Interviewer: The target is the cysteine protease YraA from Bacillota: MKKIAVFLAEGFEEGESLFVVDILRRAGFQCDSVSIVGEMVKGSHDIVVKADKIISDEIKDYDMIVLPGGMPGAANLRDDERVIELVRYFDKAPEKFVAAICAAPMVLERAGIIKGRTITSYVGEKYTTLLKEANYVEDIVAIDDHLITSRGPATTLPFAYALVDALGGDSNVLKQGMLYNMVRESGF

The starting design is an 88-residue minibinder: HRRRRFDRRLRRRLARIVRSARPQLRRRAERYREERREAGGGGEDSRELRRVFILRVRRAIRYFFLQLLNTLIDFLLELARARRRRRV

This is the structural model for those sequences.
């Protein structure tokens, strides 16, 4: 069974984090929310979540780590040495995956793994300047081997579906069952 | 004429996916050749580098086929939607 860690820092983006957990669990994977602080973590919009786990070396046995956005959530992930070590560890392991969304690609930059990699992020010159060493794109989801990135809260569903597919699941079943296809086709 | 326009759009999207695959496979081959050069050809190192190369190629091929499948599903969903929207 594939195991995924979604990191939660104070100020995390609630929608990005919780939809990734929700969708990966719908796909039948073990997806844990992993706090870098205490058991309770407050998001950027004041939703408090009880994390499944607190960050530890056991995460090295996981198959994927996911870095959600949110401010200051992404900055708190970037500034945590344990997170940086895990990002580097996962990137060095060819069978494992590193995923980041919205502001969270700043964590990848701090970890020193972006040069020449195809990456996207949240919009704006702040991020294109920060990520200038990457092959920066404006795709909804960017995939470069085992590195998967996306842009923001509204792109969370296609991001999570790409994670399902990367892990060997079938995102098309989920797109149908979650009514994603209905919304996409409606023109709403 | 509707079927012909639908087929042309599908063909164009599939062709784009096919064209994008070769550069991705080329990059993996270049990375593998460079890594082999730097490693000096040791037995255990060469086996690990080959294993990682095969993994990356298999992953790229899997992503390629997933893109084709998703493109076909998208067109089938579009066709089903068009059938429901007879008078809008």
């Amino acid at each position: 069974m594939k195991k995924i860690a979604v990191f939660l820092a104070e100020g995390f983006e609630e929608g990005e984090s919780l939809f990734v957990v929700d969708i990966l669990r719908r796909a039948g994977f073990q997806c844990d929310s992993v706090s870098i602080v205490g058991e309770m973590v407050k998001g950027s919009h004041d939703i408090v979540v009880k994390a499944d786990k607190i960050i530890s070396d056991e995460i090295k046995d996981y198959d994927m780590i996911v870095l959600p956005g949110g401010m200051p959530g992404a900055a708190n992930l970037r500034d945590d040495e344990r997170v940086i070590e895990l990002v580097r560890y996962f990137d060095k392991a060819p069978e494992k995956f590193v995923a980041a969304i919205c502001a969270a690609p700043m964590v990848l930059e701090r970890a020193g793994i972006i040069k020449g990699r195809t990456i996207t992020s949240y919009v704006g010159e702040k991020y294109t300047t920060l990520l200038k060493e990457a092959n920066y794109v404006e795709d909804i989801v960017a995939i470069d081997d085992h590195l998967i990135t996306s842009r923001g809260p509204a792109t969370t569903l296609p991001f999570a579906y790409a994670l399902v597919d990367a892990l060997g699941g079938d995102s098309n079943v989920l797109k149908q069952g979650m009514l994603y296809n209905m919304v996409r086709e409606s023109g709403f | 004429h509707r079927r012909r326009r639908f087929d042309r759009r599908l063909r164009r999207r599939l062709a784009r996916i096919v064209r994008s695959a070769r550069p991705q496979l080329r990059r993996r081959a270049e990375r593998y050749r460079e890594e082999r050069r730097e490693a000096g050809g040791g037995g255990e190192d060469s086996r690990e580098l080959r294993r990682v190369f095969i993994l990356r190629v298999r992953r790229a091929i899997r992503y390629f086929f997933l893109q084709l499948l998703n493109t076909l599903i998208d067109f089938l969903l579009e066709l089903a939607r068009a059938r429901r929207r007879r008078r809008v």

How does it sit?

Designer: Every structure and binding effect here is computed, not measured. Residues I number up to 88 are the binder's; higher ones are the target's.

The binder's second helix makes most of the contact. Val52 and Leu55 rest on target Pro94, Arg59 and Tyr63 meet the loop carrying Asp145, and Asp74, Leu77 and Arg81 reach the helix bearing Arg184 and Glu185. From the first helix, Arg28 pairs with Asp145.

Interviewer: The first round is Asn70→Asp/Leu77→Phe/Val88→Gln. Asn70 grazes target Asp165, Asn172 and Lys175, Leu77 lies against Asn181 and Glu185, and Val88 has no lasting partner. The predicted consequence?

Designer: Improvement. This becomes the working design. Asp70 forms salt bridges with Lys175 and Arg184, Phe77 covers Arg184 as well as leucine's partners, and Gln88 stays free. Charge pairing and broader packing could both contribute, but the substitutions arrive together.

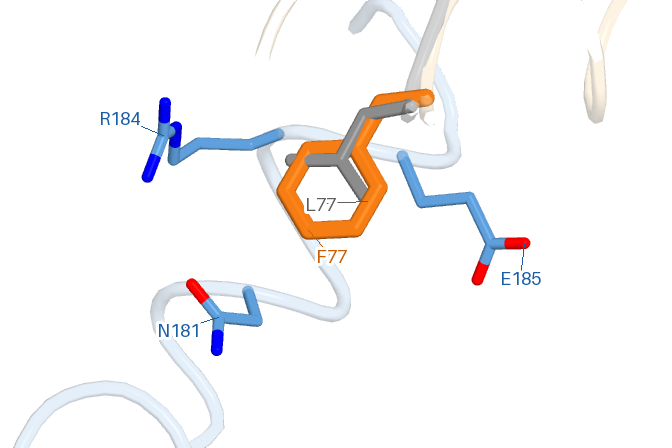
Leu77→Phe beside target Asn181, Arg184 and Glu185 in blue, with the old side chain overlaid in gray and the new one in orange. Dashes in these pictures mark polar contacts in a single prediction; some don't hold up in repeat predictions, and the text doesn't count them.

Interviewer: Rank Pro23→Lys/Ala80→Arg against the working design. Pro23 has no steady contact, and Ala80 touches target Glu185.

Designer: The variant is predicted to bind more strongly and becomes the working design. Arg80 keeps the packing and adds a salt bridge to Glu185, Lys23 brushes Asn135, and binder Arg56 now meets Asp145. The added charge pair may help, as may removing a proline from a helix.

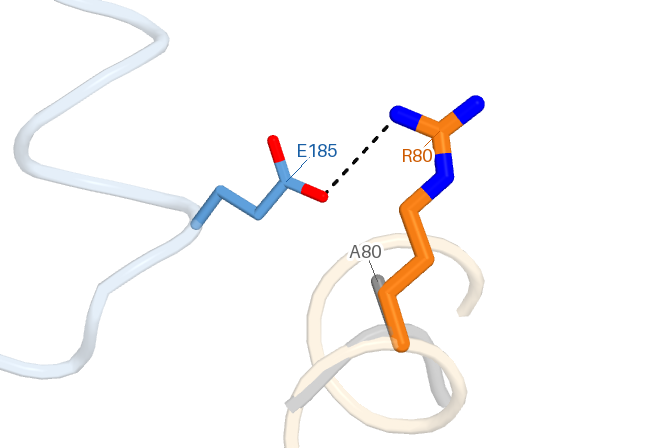
Ala80→Arg beside target Glu185.

Interviewer: Evaluate Leu66→Asn/Asp70→Phe/Arg81→Tyr. Leu66 rests on target Asp165, and Asp70 bridges Lys175 and Arg184. Arg81 hydrogen-bonds to the backbone of Arg184 and Glu185 and lies along Glu185, Ser186 and Gly187.

Designer: Predicted affinity falls sharply. No reliable pose emerges, so I can't describe new contacts. Phenylalanine cannot replace aspartate's charge pairs, though any of these substitutions could be responsible.

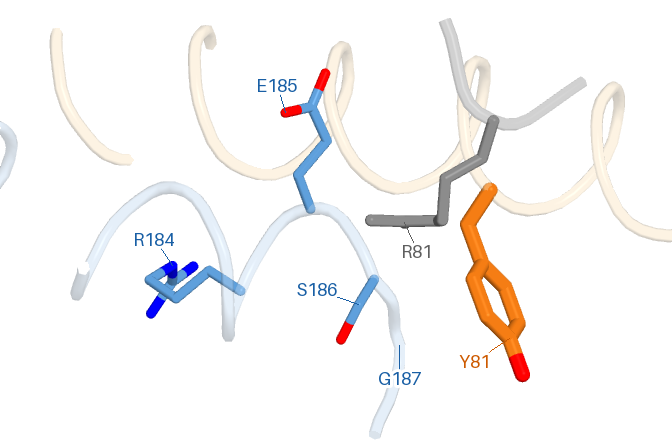
Arg81→Tyr with target Arg184, Glu185, Ser186 and Gly187.

Interviewer: Would Arg2→Glu/Arg8→Glu be preferred? Neither arginine steadily touches the target.

Designer: No, predicted binding is about equal, so the working design stays. Neither glutamate engages the target, which probably explains the tolerance, although binder Arg84 loses a hydrogen bond to the Glu185 backbone.

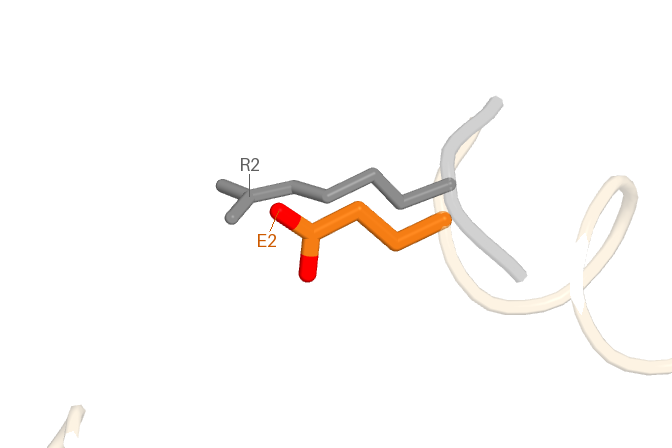
Arg2→Glu, with no target residue near enough to draw.

Interviewer: Could Leu69→Arg/Glu78→Ala weaken the predicted interaction? Leu69 skims target Asn172, and Glu78 has no regular partner.

Designer: Unlikely; it is expected to stay similar, and the variant isn't kept. Arg69 pairs with Asp170, Ala78 stays free, and binder Tyr63 picks up Ala166. The new salt bridge may only repay the cost of taking its charges out of water.

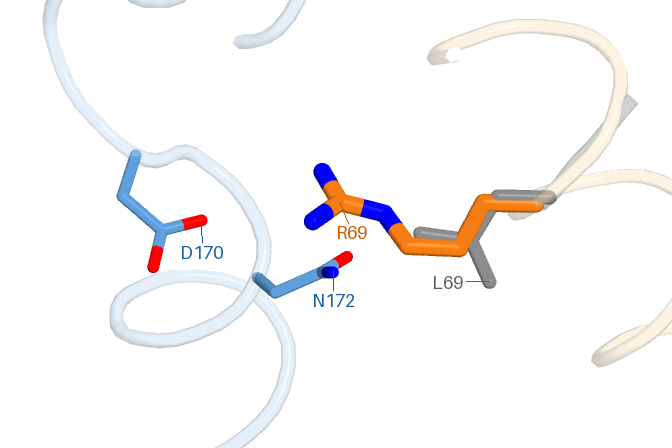
Leu69→Arg near target Asp170 and Asn172.

Interviewer: Quick check on Leu55→Lys/Ile73→Met. Leu55 sits against target Pro94 and Glu95, while Ile73 grazes Asn172 and Arg184. Gain, loss or wash?

Designer: A large predicted loss. Lys55 keeps Glu95 but loses Pro94, and Met73 only brushes Arg184. Proline's nonpolar ring plausibly prefers leucine to lysine, though the methionine may contribute too.

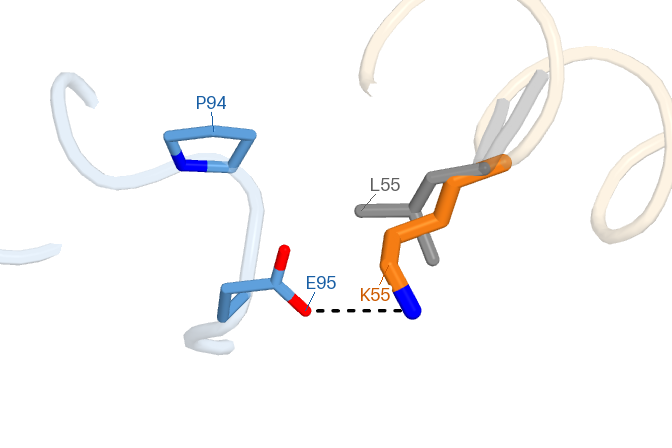
Leu55→Lys beside target Pro94 and Glu95.

Interviewer: In Lys23→Val/Val52→His, the lysine just reaches target Asn135 and Val52 rests on Pro94. A verdict on the prediction?

Designer: Decline. Val23 has no steady contact, and His52 still meets Pro94, but binder Tyr63 loses its packing and backbone hydrogen bond at Asp145. That suggests a shifted fit, which neither substitution's own contacts explain.

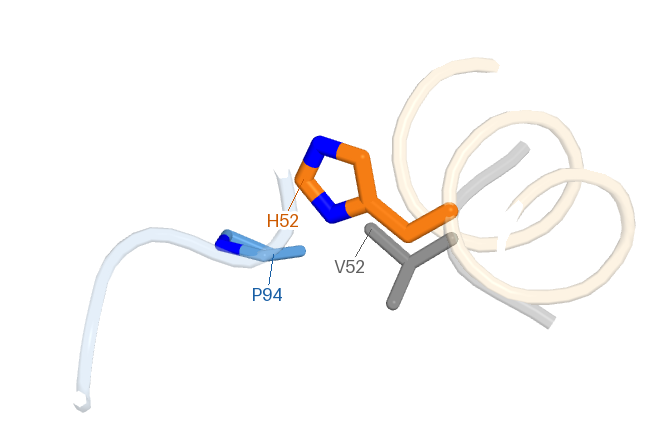
Val52→His against target Pro94.

Interviewer: Which is predicted to bind more strongly, the working design or Lys23→Leu/Arg28→Lys/Phe77→Leu? Lys23 skims target Asn135, Arg28 bridges Asp144 and Asp145, and Phe77 covers Asn181, Arg184 and Glu185.

Designer: The working design, by prediction. Leu23 leaves Asn135, Lys28 pairs only with Asp144, and binder Arg84 loses its bond to Glu185. Leu77 keeps the ring's partners. Lysine may span neighboring aspartates less well than arginine's broad tip, but this round doesn't isolate that.

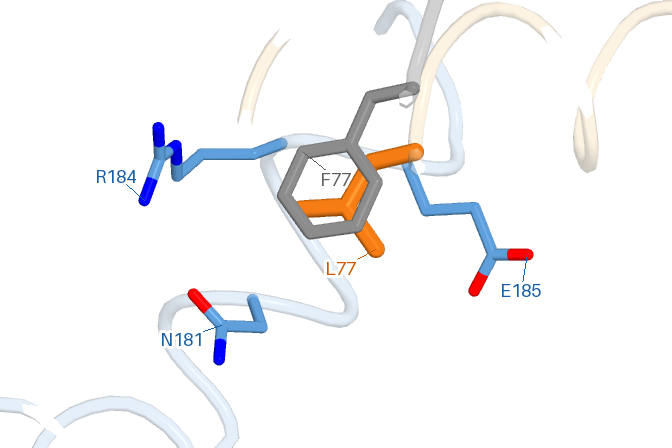
Phe77→Leu beside target Asn181, Arg184 and Glu185.

Interviewer: What does Ala15→Gly/Arg28→Ala/Tyr63→Asn do to predicted affinity? Ala15 is free, and Arg28 holds those aspartates. Tyr63 lies on target Ile143 and Asp145, hydrogen-bonding to the latter's backbone.

Designer: Computed affinity decreases. Gly15 and Ala28 have no stable partners, and Asn63 hardly reaches tyrosine's. Binder Lys23 bonds to Thr118, while Arg31 pairs with Asp145 but nears the like-charged Arg117. The shorter side chains probably loosen the hold on this loop, and glycine may destabilize the helix.

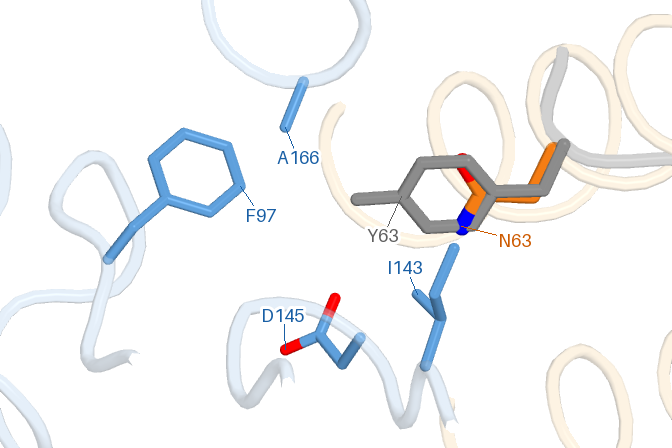
Tyr63→Asn with target Phe97, Ile143, Asp145 and Ala166.

Interviewer: Would you prefer Arg28→Glu/Arg62→Ser/Phe77→His? Arg28 pairs with target Asp144 and Asp145, Arg62 grazes Asp165 and Ala166, and Phe77 spans Asn181, Arg184 and Glu185.

Designer: No, the working design is predicted to bind better. Glu28 puts negative charge beside the aspartates, Ser62 loses touch, and His77 retains only Glu185. Binder Arg81 and Arg84 also lose contacts. Repulsion and reduced packing are both plausible causes.

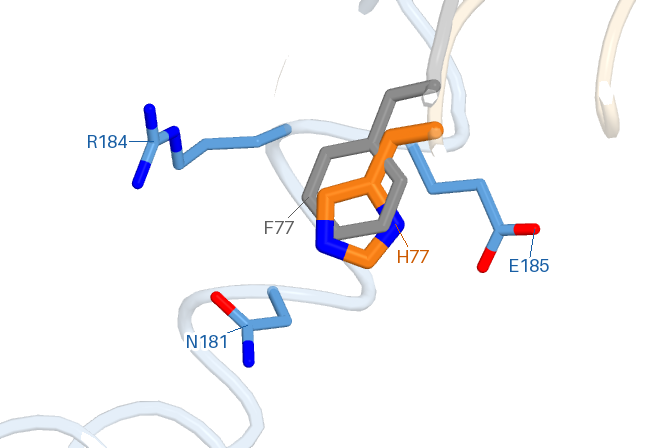
Phe77→His beside target Asn181, Arg184 and Glu185.

Interviewer: Could Lys23→Arg/Phe77→Leu weaken the modelled binding? Again, Lys23 lightly touches target Asn135, and Phe77 covers that same patch.

Designer: Yes, weakening is predicted. Arg23 has no steady contact. Leu77 keeps the same neighbors, but binder Arg81 and Arg84 lose hydrogen bonds to the backbone of Arg184 and Glu185, respectively. Phenylalanine may seat this end of the helix better, though the change at 23 could matter too.

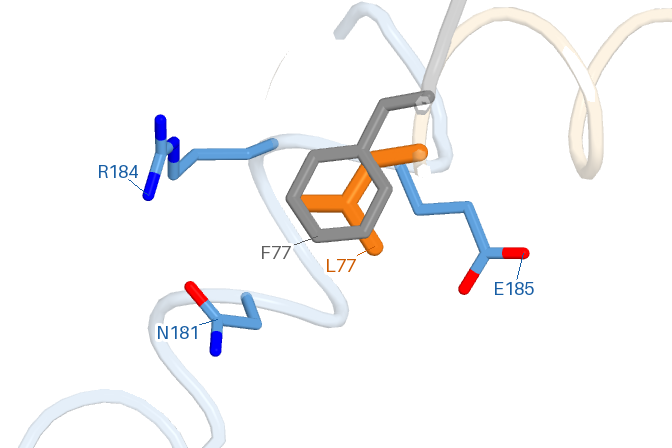
Phe77→Leu with target Asn181, Arg184 and Glu185.

Interviewer: Now Arg51→Gln/Arg59→His/Asp70→Gln. Arg51 brushes target Pro94 and Glu95. Arg59 bonds to Pro94's backbone, rests on Phe97 and pairs with Asp145, while Asp70 bridges Lys175 and Arg184. Gain, loss or wash?

Designer: A large computed loss, with no trustworthy pose to inspect. My inference is that removing charge pairs at separate anchoring sites leaves too little to position the helix.

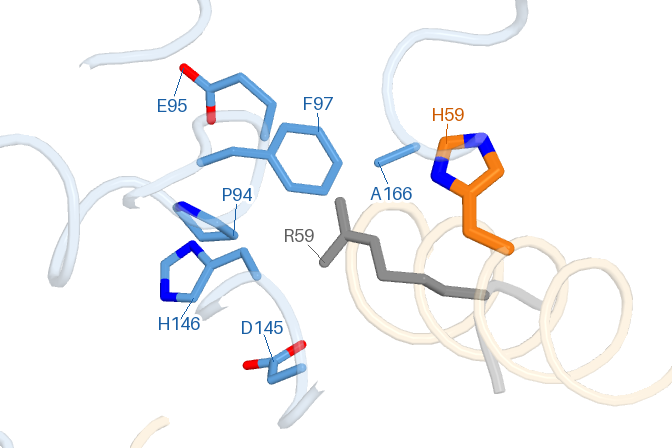
Arg59→His with target Pro94, Glu95, Phe97, Asp145, His146 and Ala166.

Interviewer: Arg28→His/Val52→Trp changes the partners of target Asp144 and Asp145, and of Pro94. The predicted effect?

Designer: None. The two are about level, so the working design stays. His28 rests on Asp145 without salt bridges, and Trp52 covers Pro94 and Glu95. Binder Arg56 gains Pro94, and Tyr63 gains Ala166. Extra packing may offset the lost charge pairs.

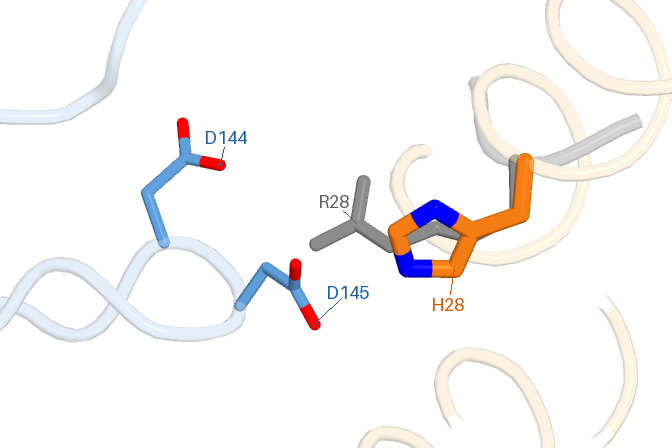
Arg28→His beside target Asp144 and Asp145.

Interviewer: Rank Arg28→Ile/Asp70→Glu/Ile73→Glu. Arg28 holds the target aspartates, Asp70 pairs with Lys175 and Arg184, and Ile73 skims Asn172 and Arg184.

Designer: The working design is modelled as stronger. Ile28 disengages. Glu70 keeps Lys175 and makes a backbone hydrogen bond with Arg184, which now pairs with Glu73. Binder Tyr63 loses Asp145, and Phe77 loses Asn181. The rearranged charges apparently don't make up for those losses.

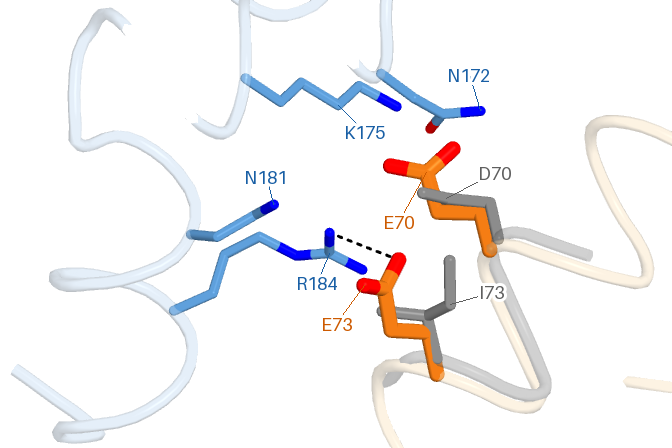
Asp70→Glu/Ile73→Glu with target Asn172, Lys175, Asn181 and Arg184.

Interviewer: Evaluate Arg27→Asn/Arg59→Leu. Arg27 pairs with target Asp144, and Arg59 links Pro94, Phe97 and Asp145.

Designer: Predicted affinity drops steeply. Asn27 hydrogen-bonds to Asp144, but Leu59 leaves arginine's partners and merely grazes Asp165 and Ala166. Binder Tyr63 loses Asp145, and Arg84 loses Glu185. Arg56 bonds to His146, and Arg31 reaches Asp145 while approaching Arg117. A likely factor is that leucine offers neither arginine's charge nor its hydrogen bonds.

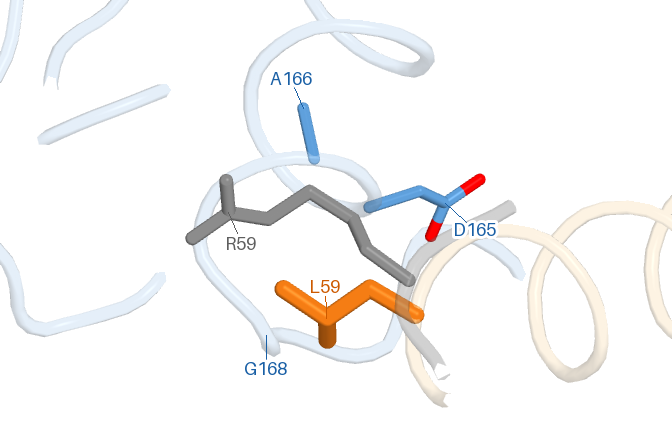
Arg59→Leu near target Asp165, Ala166 and Gly168, with the old binder overlaid on the new pose.

Interviewer: Which design comes out best overall?

Designer: The one from round two, carrying Pro23→Lys/Asn70→Asp/Leu77→Phe/Ala80→Arg/Val88→Gln. It is predicted to bind far better than the start, with a confidently modelled interface.

Its sequence is: HRRRRFDRRLRRRLARIVRSARKQLRRRAERYREERREAGGGGEDSRELRRVFILRVRRAIRYFFLQLLDTLIDFLFELRRARRRRRQ

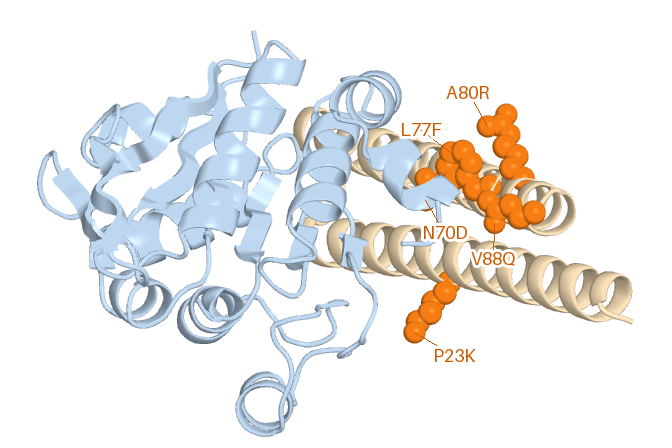
The final complex, with the target pale blue, the binder pale orange and side chains that differ from the start as orange spheres.

Interviewer: What does this target want from a binder?

Designer: Since substitutions always come in groups, individual roles are inferred. The predictions favor Arg59 and Tyr63 at target Asp145, supported by arginines at 27, 28 and 56, with nonpolar side chains at 52 and 55 against Pro94. Farther along, they favor aspartates at 70 and 74 for the Lys175 and Arg184 patch, phenylalanine at 77, and arginines at 80, 81 and 84 around Glu185.

They argue against replacing Arg59 or Asp70, shrinking Tyr63 or Phe77, and putting lysine at 55 or negative charge at 28. Histidine at 28 is tolerated alongside tryptophan at 52, and an extra salt bridge from position 69 brings no evident predicted gain.